Tuning a minibinder against a PaaI family thioesterase

The starting design is a helical minibinder of 76 residues: SKLTKAERKAIRAIQEKVGAKQKKNGGKDLSDADIKEMAADIKKALKKHKGLRAGLFRLYQMLPRKQAKQVAKLLQ

It sits across a strand edge and the N-terminal region of its target, a PaaI family thioesterase from Lysinibacillus endophyticus: MTSEYISPFWEHISLKVTLSADGKSEVTIPVQKEVLNFGGNVQGGVIATLIDVATGSAVASILSEGQKIVTTDLTIHYVLPGQGKMLTGKGHIKHKGRTLAVANGEVFNDAGQLIALGSASFRIIE

Predicted structure:
């Protein structure tokens, strides 16, 4: 029951969805070895995952029962190296039609620095 | 089913309380005491809001799988 809402991939990187309501979301990861590249920074793919999950959770917060989403486009602009104790992804919806949703996302570290920003498009299915 | 405005507000209040604790500990797992407190807060909200169960998944996603199962068992 509860495991169907928590991806094994989220578990592996300790990703938690800490807010998902009213077209907005927050997701967090602790900065620890599982998410680091060889240079000691958070891997760009993990940062992309934060934006994908944040944008998807923002859209999911306003879906009707039985509706699901799949990501169709994900664009990421990396601004600063992924450093700090924790990264937070924030998502907010920009558009929801019958079959298309679009949301923006940003990633900040625990010092409030902008690490990355992006957007995602989703197909709404039933 | 769709949550009412009151139900969404109740879930949001719990999310904010739990989220603040998670931010304070650097995004790491909550303590057993915090999990019991979270479960108690959810129980209280379930007594006030009949349809809140449809939104519990939003609270489970705040937790690692093991702790989400622990909360779910405490709600039974």
């Amino acid at each position: 029951m509860t495991s169907e809402y928590i991806s094994p991939f989220w578990e592996h990187i300790s990703l938690k969805v800490t807010l998902s309501a009213d077209g907005k979301s927050e997701v967090t990861i602790p900065v620890q070895k599982e998410v680091l590249n060889f240079g000691g920074n958070v891997q760009g793919g993990v940062i992309a995952t934060l934006i994908d999950v944040a944008t998807g959770s923002a859209v999911a917060s306003i879906l009707s029962e039985g509706q699901k989403i799949v990501t169709t486009d994900l664009t990421i602009h990396y601004v600063l190296p992924g450093q700090g104790k924790m990264l937070t992804g924030k998502g907010h919806i920009k558009h929801k039609g019958r079959t298309l949703a679009v949301a923006n996302g940003e990633v900040f570290n625990d010092a409030g620095q902008l690490i990355a920003l992006g957007s995602a498009s989703f197909r709404i299915i039933e | 089913s769709k949550l009412t405005k009151a139900e969404r507000k109740a879930i949001r209040a719990i999310q904010e309380k739990v989220g603040a604790k998670q931010k304070k500990n650097g995004g790491k797992d909550l303590s057993d005491a915090d999990i019991k407190e979270m479960a108690a807060d959810i129980k209280k909200a379930l007594k006030k809001h009949k349809g809140l169960r449809a939104g519990l998944f939003r609270l489970y996603q705040m937790l690692p799988r093991k702790q989400a199962k622990q909360v779910a068992k405490l709600l039974q």

All structures and binding effects here are inferred by computation, not observed.

The binder's first helix forms salt bridges from Arg8 and Arg12 to target Asp22, and the following loop holds target Lys16 through Gly27 and Asp29. In the third helix, Gln61 pairs its backbone with target Val17 and rests against target Tyr5 and Trp10. The fourth helix lies near the target's N-terminus. Each mutant is built on and compared with the template, the best design so far.

Should Q15F/K23Q/K28V go into affinity maturation? No; it is predicted to undermine binding severely. In the first helix, Gln15 lies against target Leu19 and Lys23 pairs with target Glu26, while loop residue Lys28 only grazes the target. The mutant cannot be placed reliably, so no new contacts explain the loss.

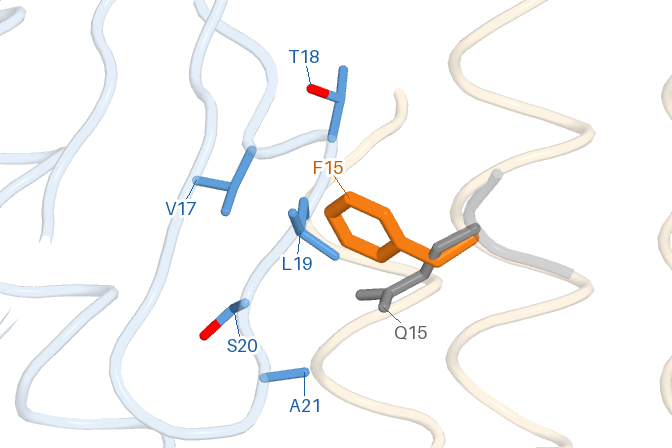
Q15F overlaid on the template's pose near target Leu19, with the old side chain gray, the new one orange and target residues blue. These views use one predicted model apiece and draw its polar contacts as dashes; the text follows the consensus of the predictions, so the two can differ.

Is D29E bad news for binding? Yes, predicted binding is weaker. Loop residue Asp29 forms a salt bridge with target Lys16, whereas Glu29 finds no lasting partner. The charge is unchanged, so the extra methylene probably puts the carboxylate out of position.

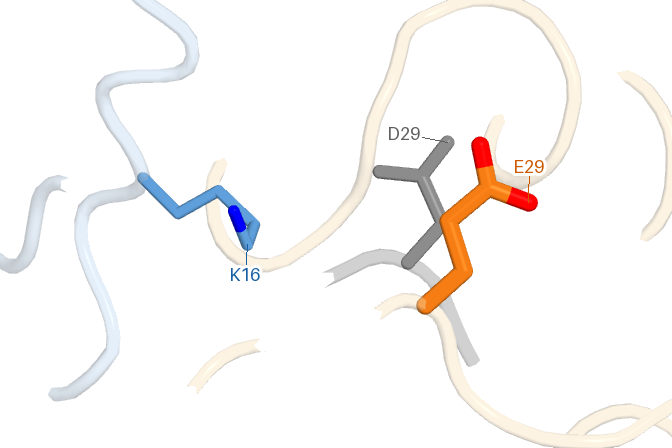
D29E beside target Lys16.

Would Q15F/K28W/R65E be preferred over the template? No, the template is predicted to bind far better. Arg65, in the fourth helix, lies against target Ser3, Ile6, Pro8 and Glu11. A glutamate there might repel Glu11, but the mutant has no dependable pose, and either new aromatic residue could also be responsible.

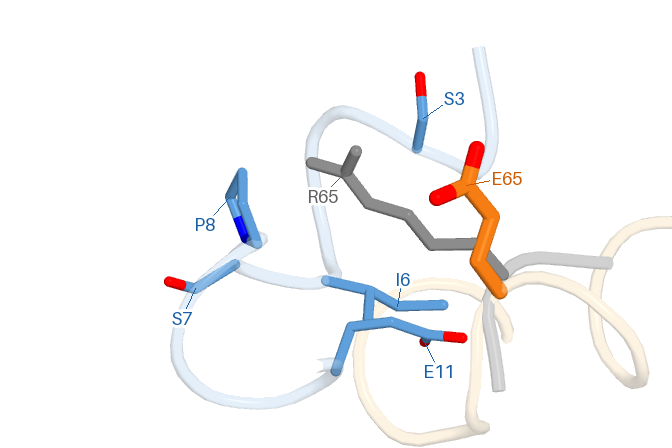
R65E overlaid on the template's pose near target Ser3, Ile6 and Glu11.

Should P64S be carried forward? Yes; it is predicted to boost binding greatly, and this mutant becomes the template. Proline and serine at this loop position both merely brush target Ile6, Glu11 and Lys16, so their contacts do not explain the gain. Serine may let the backbone relax ahead of the fourth helix.

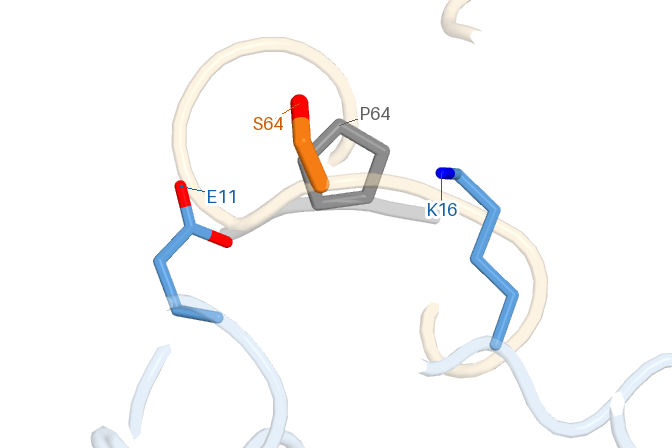
P64S near target Glu11 and Lys16.

Does Q22V/K23I/A72E spell trouble for binding? No, predicted binding improves, and all three mutations join the template. In the first helix, Val22 settles on target Thr18, which glutamine only skimmed, and Ile23 trades the salt bridge with target Glu26 for packing against target Met86. Glu72, in the fourth helix, reaches target Thr2 better than alanine does. Branched nonpolar side chains plausibly suit the strand surface, though no mutation is tested alone.

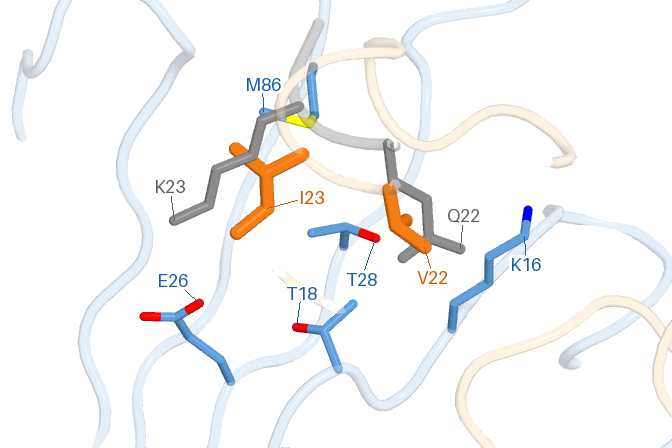
K23I and Q22V near target Thr18, Glu26 and Met86.

Would R12D/R58W/Y60M engage the target better than the template? No, the template has better modelled binding. Asp12 replaces the salt bridge to target Asp22 with a like charge. In the third helix, Trp58 gains packing on target Ser20, Ala60 and Ser61, and residue 60 shifts from target Thr2 to Tyr5. Repulsion may outweigh the added packing.

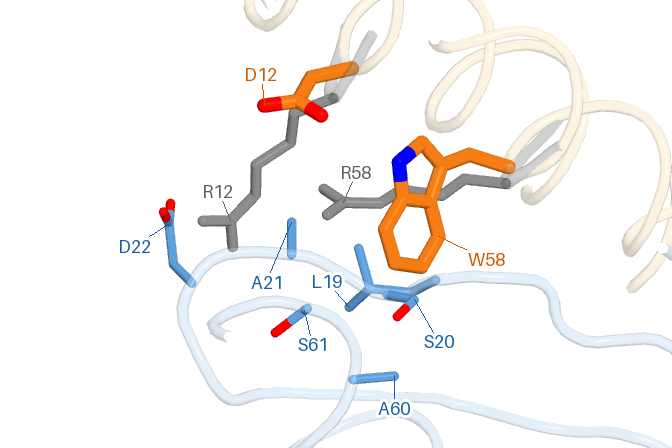
R58W and R12D near target Ser20, Asp22, Ala60 and Ser61.

Should M38A/R65K/E72I go into affinity maturation? It is optional; predicted binding is about the same, and the template stays. Residue 38, in the second helix, has no stable target contact either way. Lys65 keeps the backbone hydrogen bond to target Glu11 but loses arginine's bonds to target Ser3 and Ile6, and Ile72 loosens from target Thr2. Those lost contacts appear dispensable.

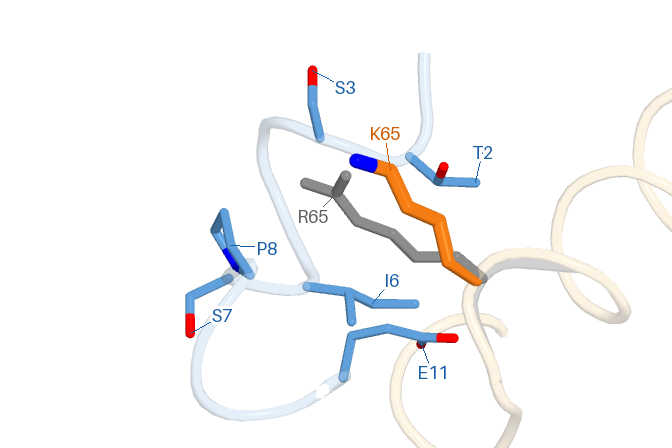
R65K near target Thr2, Ser3, Ile6 and Glu11.

Is Q15Y/G27D/Y60F bad news for binding? Yes, the predicted loss is large. Tyr15 spreads over target Thr18 through Ala21 but loses glutamine's hydrogen bond to target Ser20, while Phe60 stays on target Thr2. Asp27 meets target Pro30, and both Gly27's backbone bond and Asp29's salt bridge to target Lys16 disappear. Releasing that lysine is a likely cost.

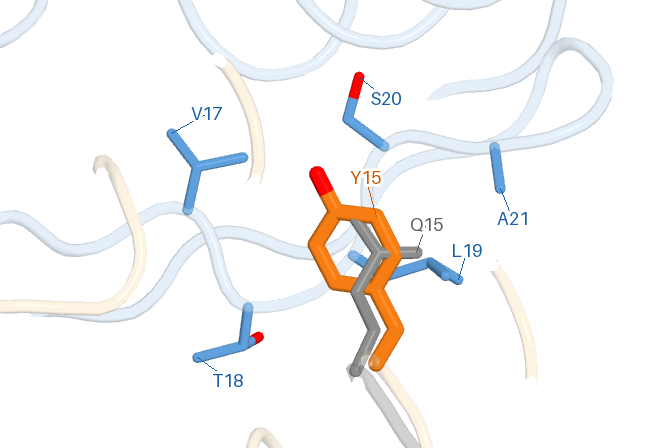
Q15Y along target Val17 to Ala21.

Would G26K be preferred over the template? No; neither is predicted to bind better, so glycine stays. Loop residue Gly26 hardly reaches the target, whereas Lys26 forms a salt bridge with target Asp110. Packing on target Leu19 and Met86 is lost elsewhere, perhaps offsetting the new pair.

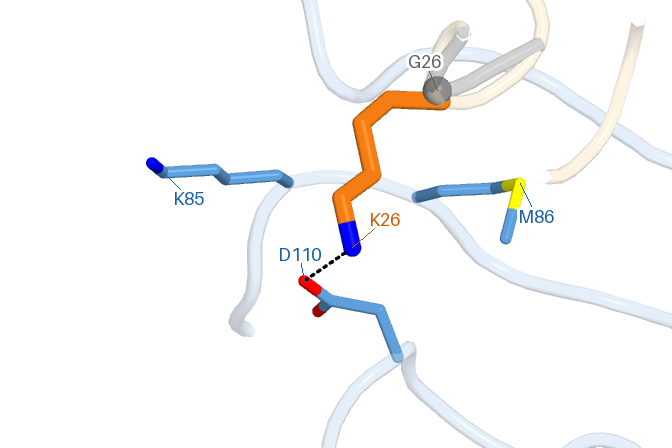
G26K near target Lys85, Met86 and Asp110.

Should G27W/M62H/R65V be carried forward? No; computed binding falls sharply. The mutations replace the glycine bonded to target Lys16, the third-helix methionine on target Thr18 and the arginine beside target Ile6. No reliable pose emerges, so crowding by tryptophan in the loop is only one possible cause.

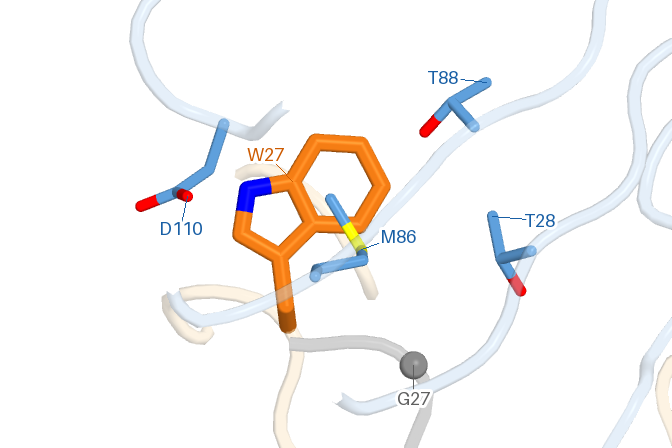
G27W overlaid on the template's pose near target Thr28, Met86, Thr88 and Asp110.

Does G27P spell trouble for binding? Yes, predicted binding is far weaker. Pro27 leans on target Met86, but the backbone hydrogen bond to target Lys16 is gone, and a new bond from binder Gln67 to that lysine does not compensate. This lone mutation suggests that the loop needs a backbone shape that glycine allows and proline's ring prevents.

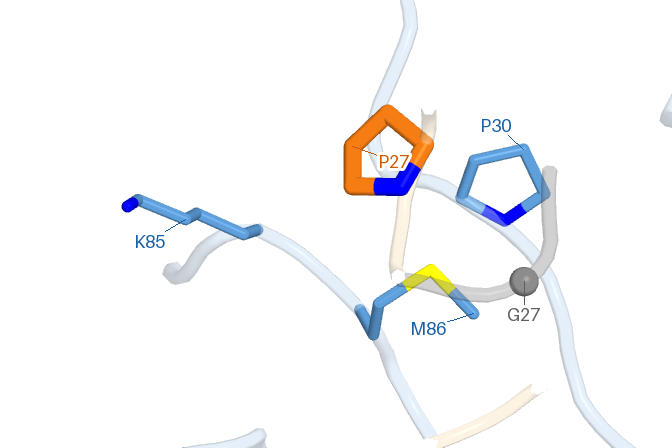
G27P near target Pro30, Lys85 and Met86, with the template overlaid on the mutant's pose.

Would G26D/M62F/R65Y engage the target better than the template? No, the template is expected to bind far better. Asp26 meets target Lys85, Phe62 adds target Val17 to its Thr18 contact, and Tyr65 still lies on target Ser3 and Ile6 but without arginine's hydrogen bonds to them. Binder Gln15 also lets go of target Leu19 and Ser20, so the new side chains may unseat the first helix.

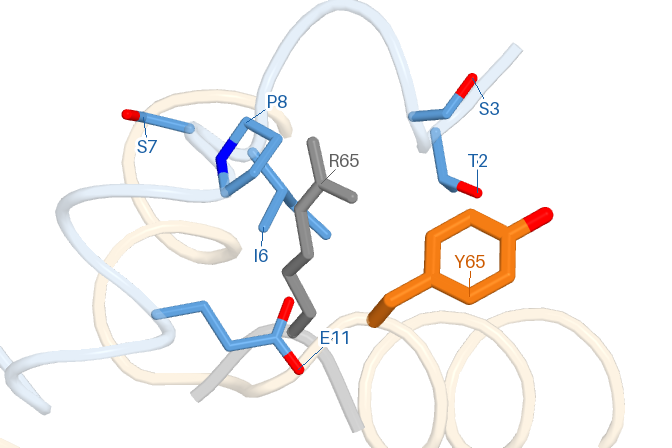
R65Y near target Ser3, Ile6 and Glu11.

Should R12N go into affinity maturation? It is optional; modelled binding hardly changes, and the template keeps arginine. The shorter Asn12 gives up packing on target Ala21 and the salt bridge to target Asp22, while binder Gln15 gains contacts with target Thr18 and Ser20. The bridge seems expendable, so its loss alone probably does not explain the earlier mutant containing R12D.

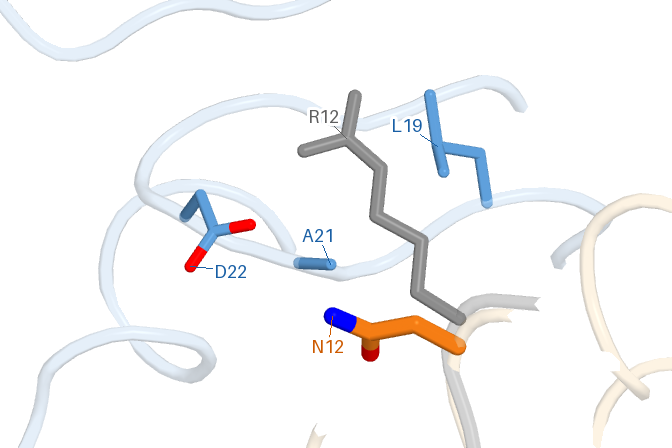
R12N near target Leu19, Ala21 and Asp22.

Is I23T/Y60E/L63M bad news for binding? Yes, predicted binding declines. Glu60 leaves target Thr2 and hydrogen bonds to the backbone of target Ser3, Glu4 and Tyr5, loop residue Met63 reaches target Met1, and Thr23 nearly loses target Met86. Stripping water from a carboxylate, or pinning down a chain end, may cost more than the new contacts return.

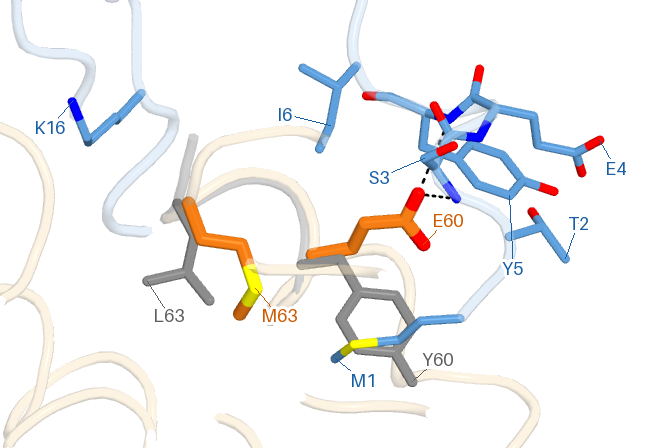
Y60E and L63M near target Met1 to Ile6 and Lys16.

Would V22F/G26P/E72Q be preferred over the template? No, the template's predicted binding is much stronger. Phe22 extends from target Thr18 to Lys16, Pro26 presses on target Met86, and Gln72 slips from target Thr2. Binder Gly27, though unchanged, loses its bond to target Lys16, suggesting that the proline or the bulky ring disturbs the loop.

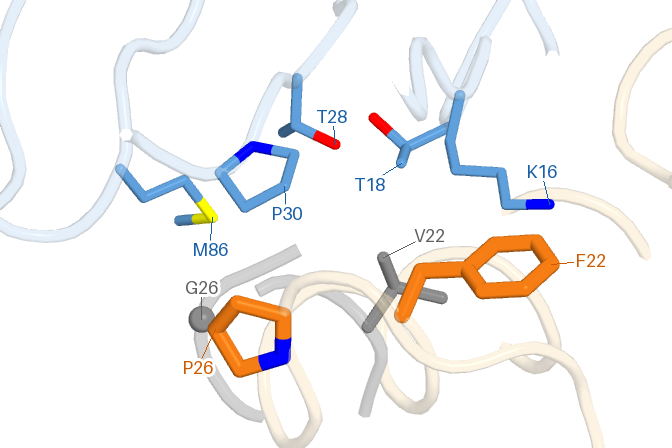
V22F and G26P near target Lys16, Thr18 and Met86.

Should E7D/F57K/R65L be carried forward? Yes; it is predicted to boost binding, and this mutant becomes the template. Residue 7, in the first helix, remains without a stable target contact, and Lys57, in the third, lies on target Tyr5 as phenylalanine did. Leu65 gives up arginine's hydrogen bonds to target Ser3 and Ile6 but packs against both and Thr2, keeping its backbone bond to target Glu11. Binder Arg58 gains a bond to the backbone of target Ser61, and binder Tyr60 reaches target Tyr5. Better seating of the third helix may explain the gain, which belongs to the mutations as a group.

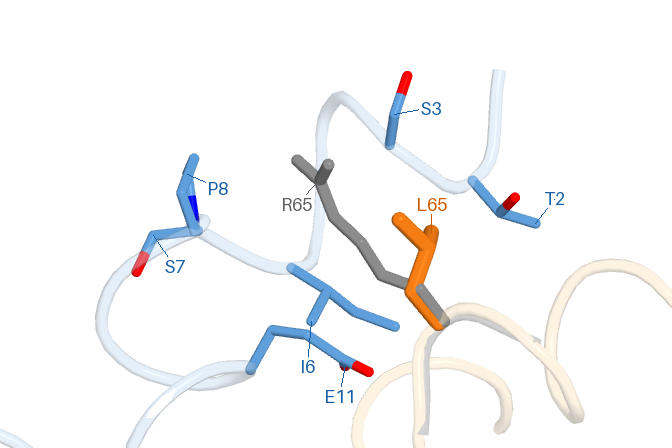
R65L near target Thr2, Ser3, Ile6 and Glu11.

The best design overall carries E7D/Q22V/K23I/F57K/P64S/R65L/A72E, has a confidently modelled interface and is predicted to bind far better than the start: SKLTKADRKAIRAIQEKVGAKVIKNGGKDLSDADIKEMAADIKKALKKHKGLRAGLKRLYQMLSLKQAKQVEKLLQ

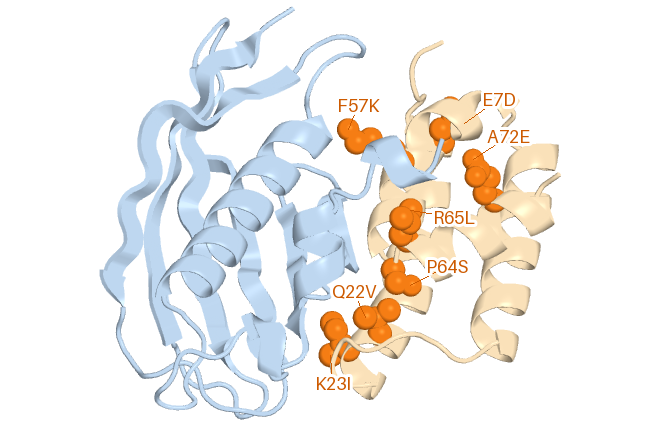
The final complex, with the target pale blue, the binder pale orange and side chains that differ from the start as orange spheres.

The predictions favor a binder that holds target Lys16 with a glycine at 27 and a short acid at 29, and that has serine rather than proline at 64. Single mutations support each of these choices. Grouped mutations favor branched nonpolar residues at 22 and 23 against target Thr18 and Met86, and Lys57, Leu65 and Glu72 along the target's N-terminal region. Binder Gln15 and Tyr60 are worth keeping, although their replacements never appear alone, and Gln61 sits against target Tyr5, Trp10 and Val17 but is untested.

The predictions disfavor proline or other replacements at 27, a longer acid at 29 and, less certainly, proline at 26, aromatics at 15 or an acid facing target Asp22. Extra contacts alone do not ensure better predicted binding, and every mutant that breaks the loop's hold on target Lys16 fares worse.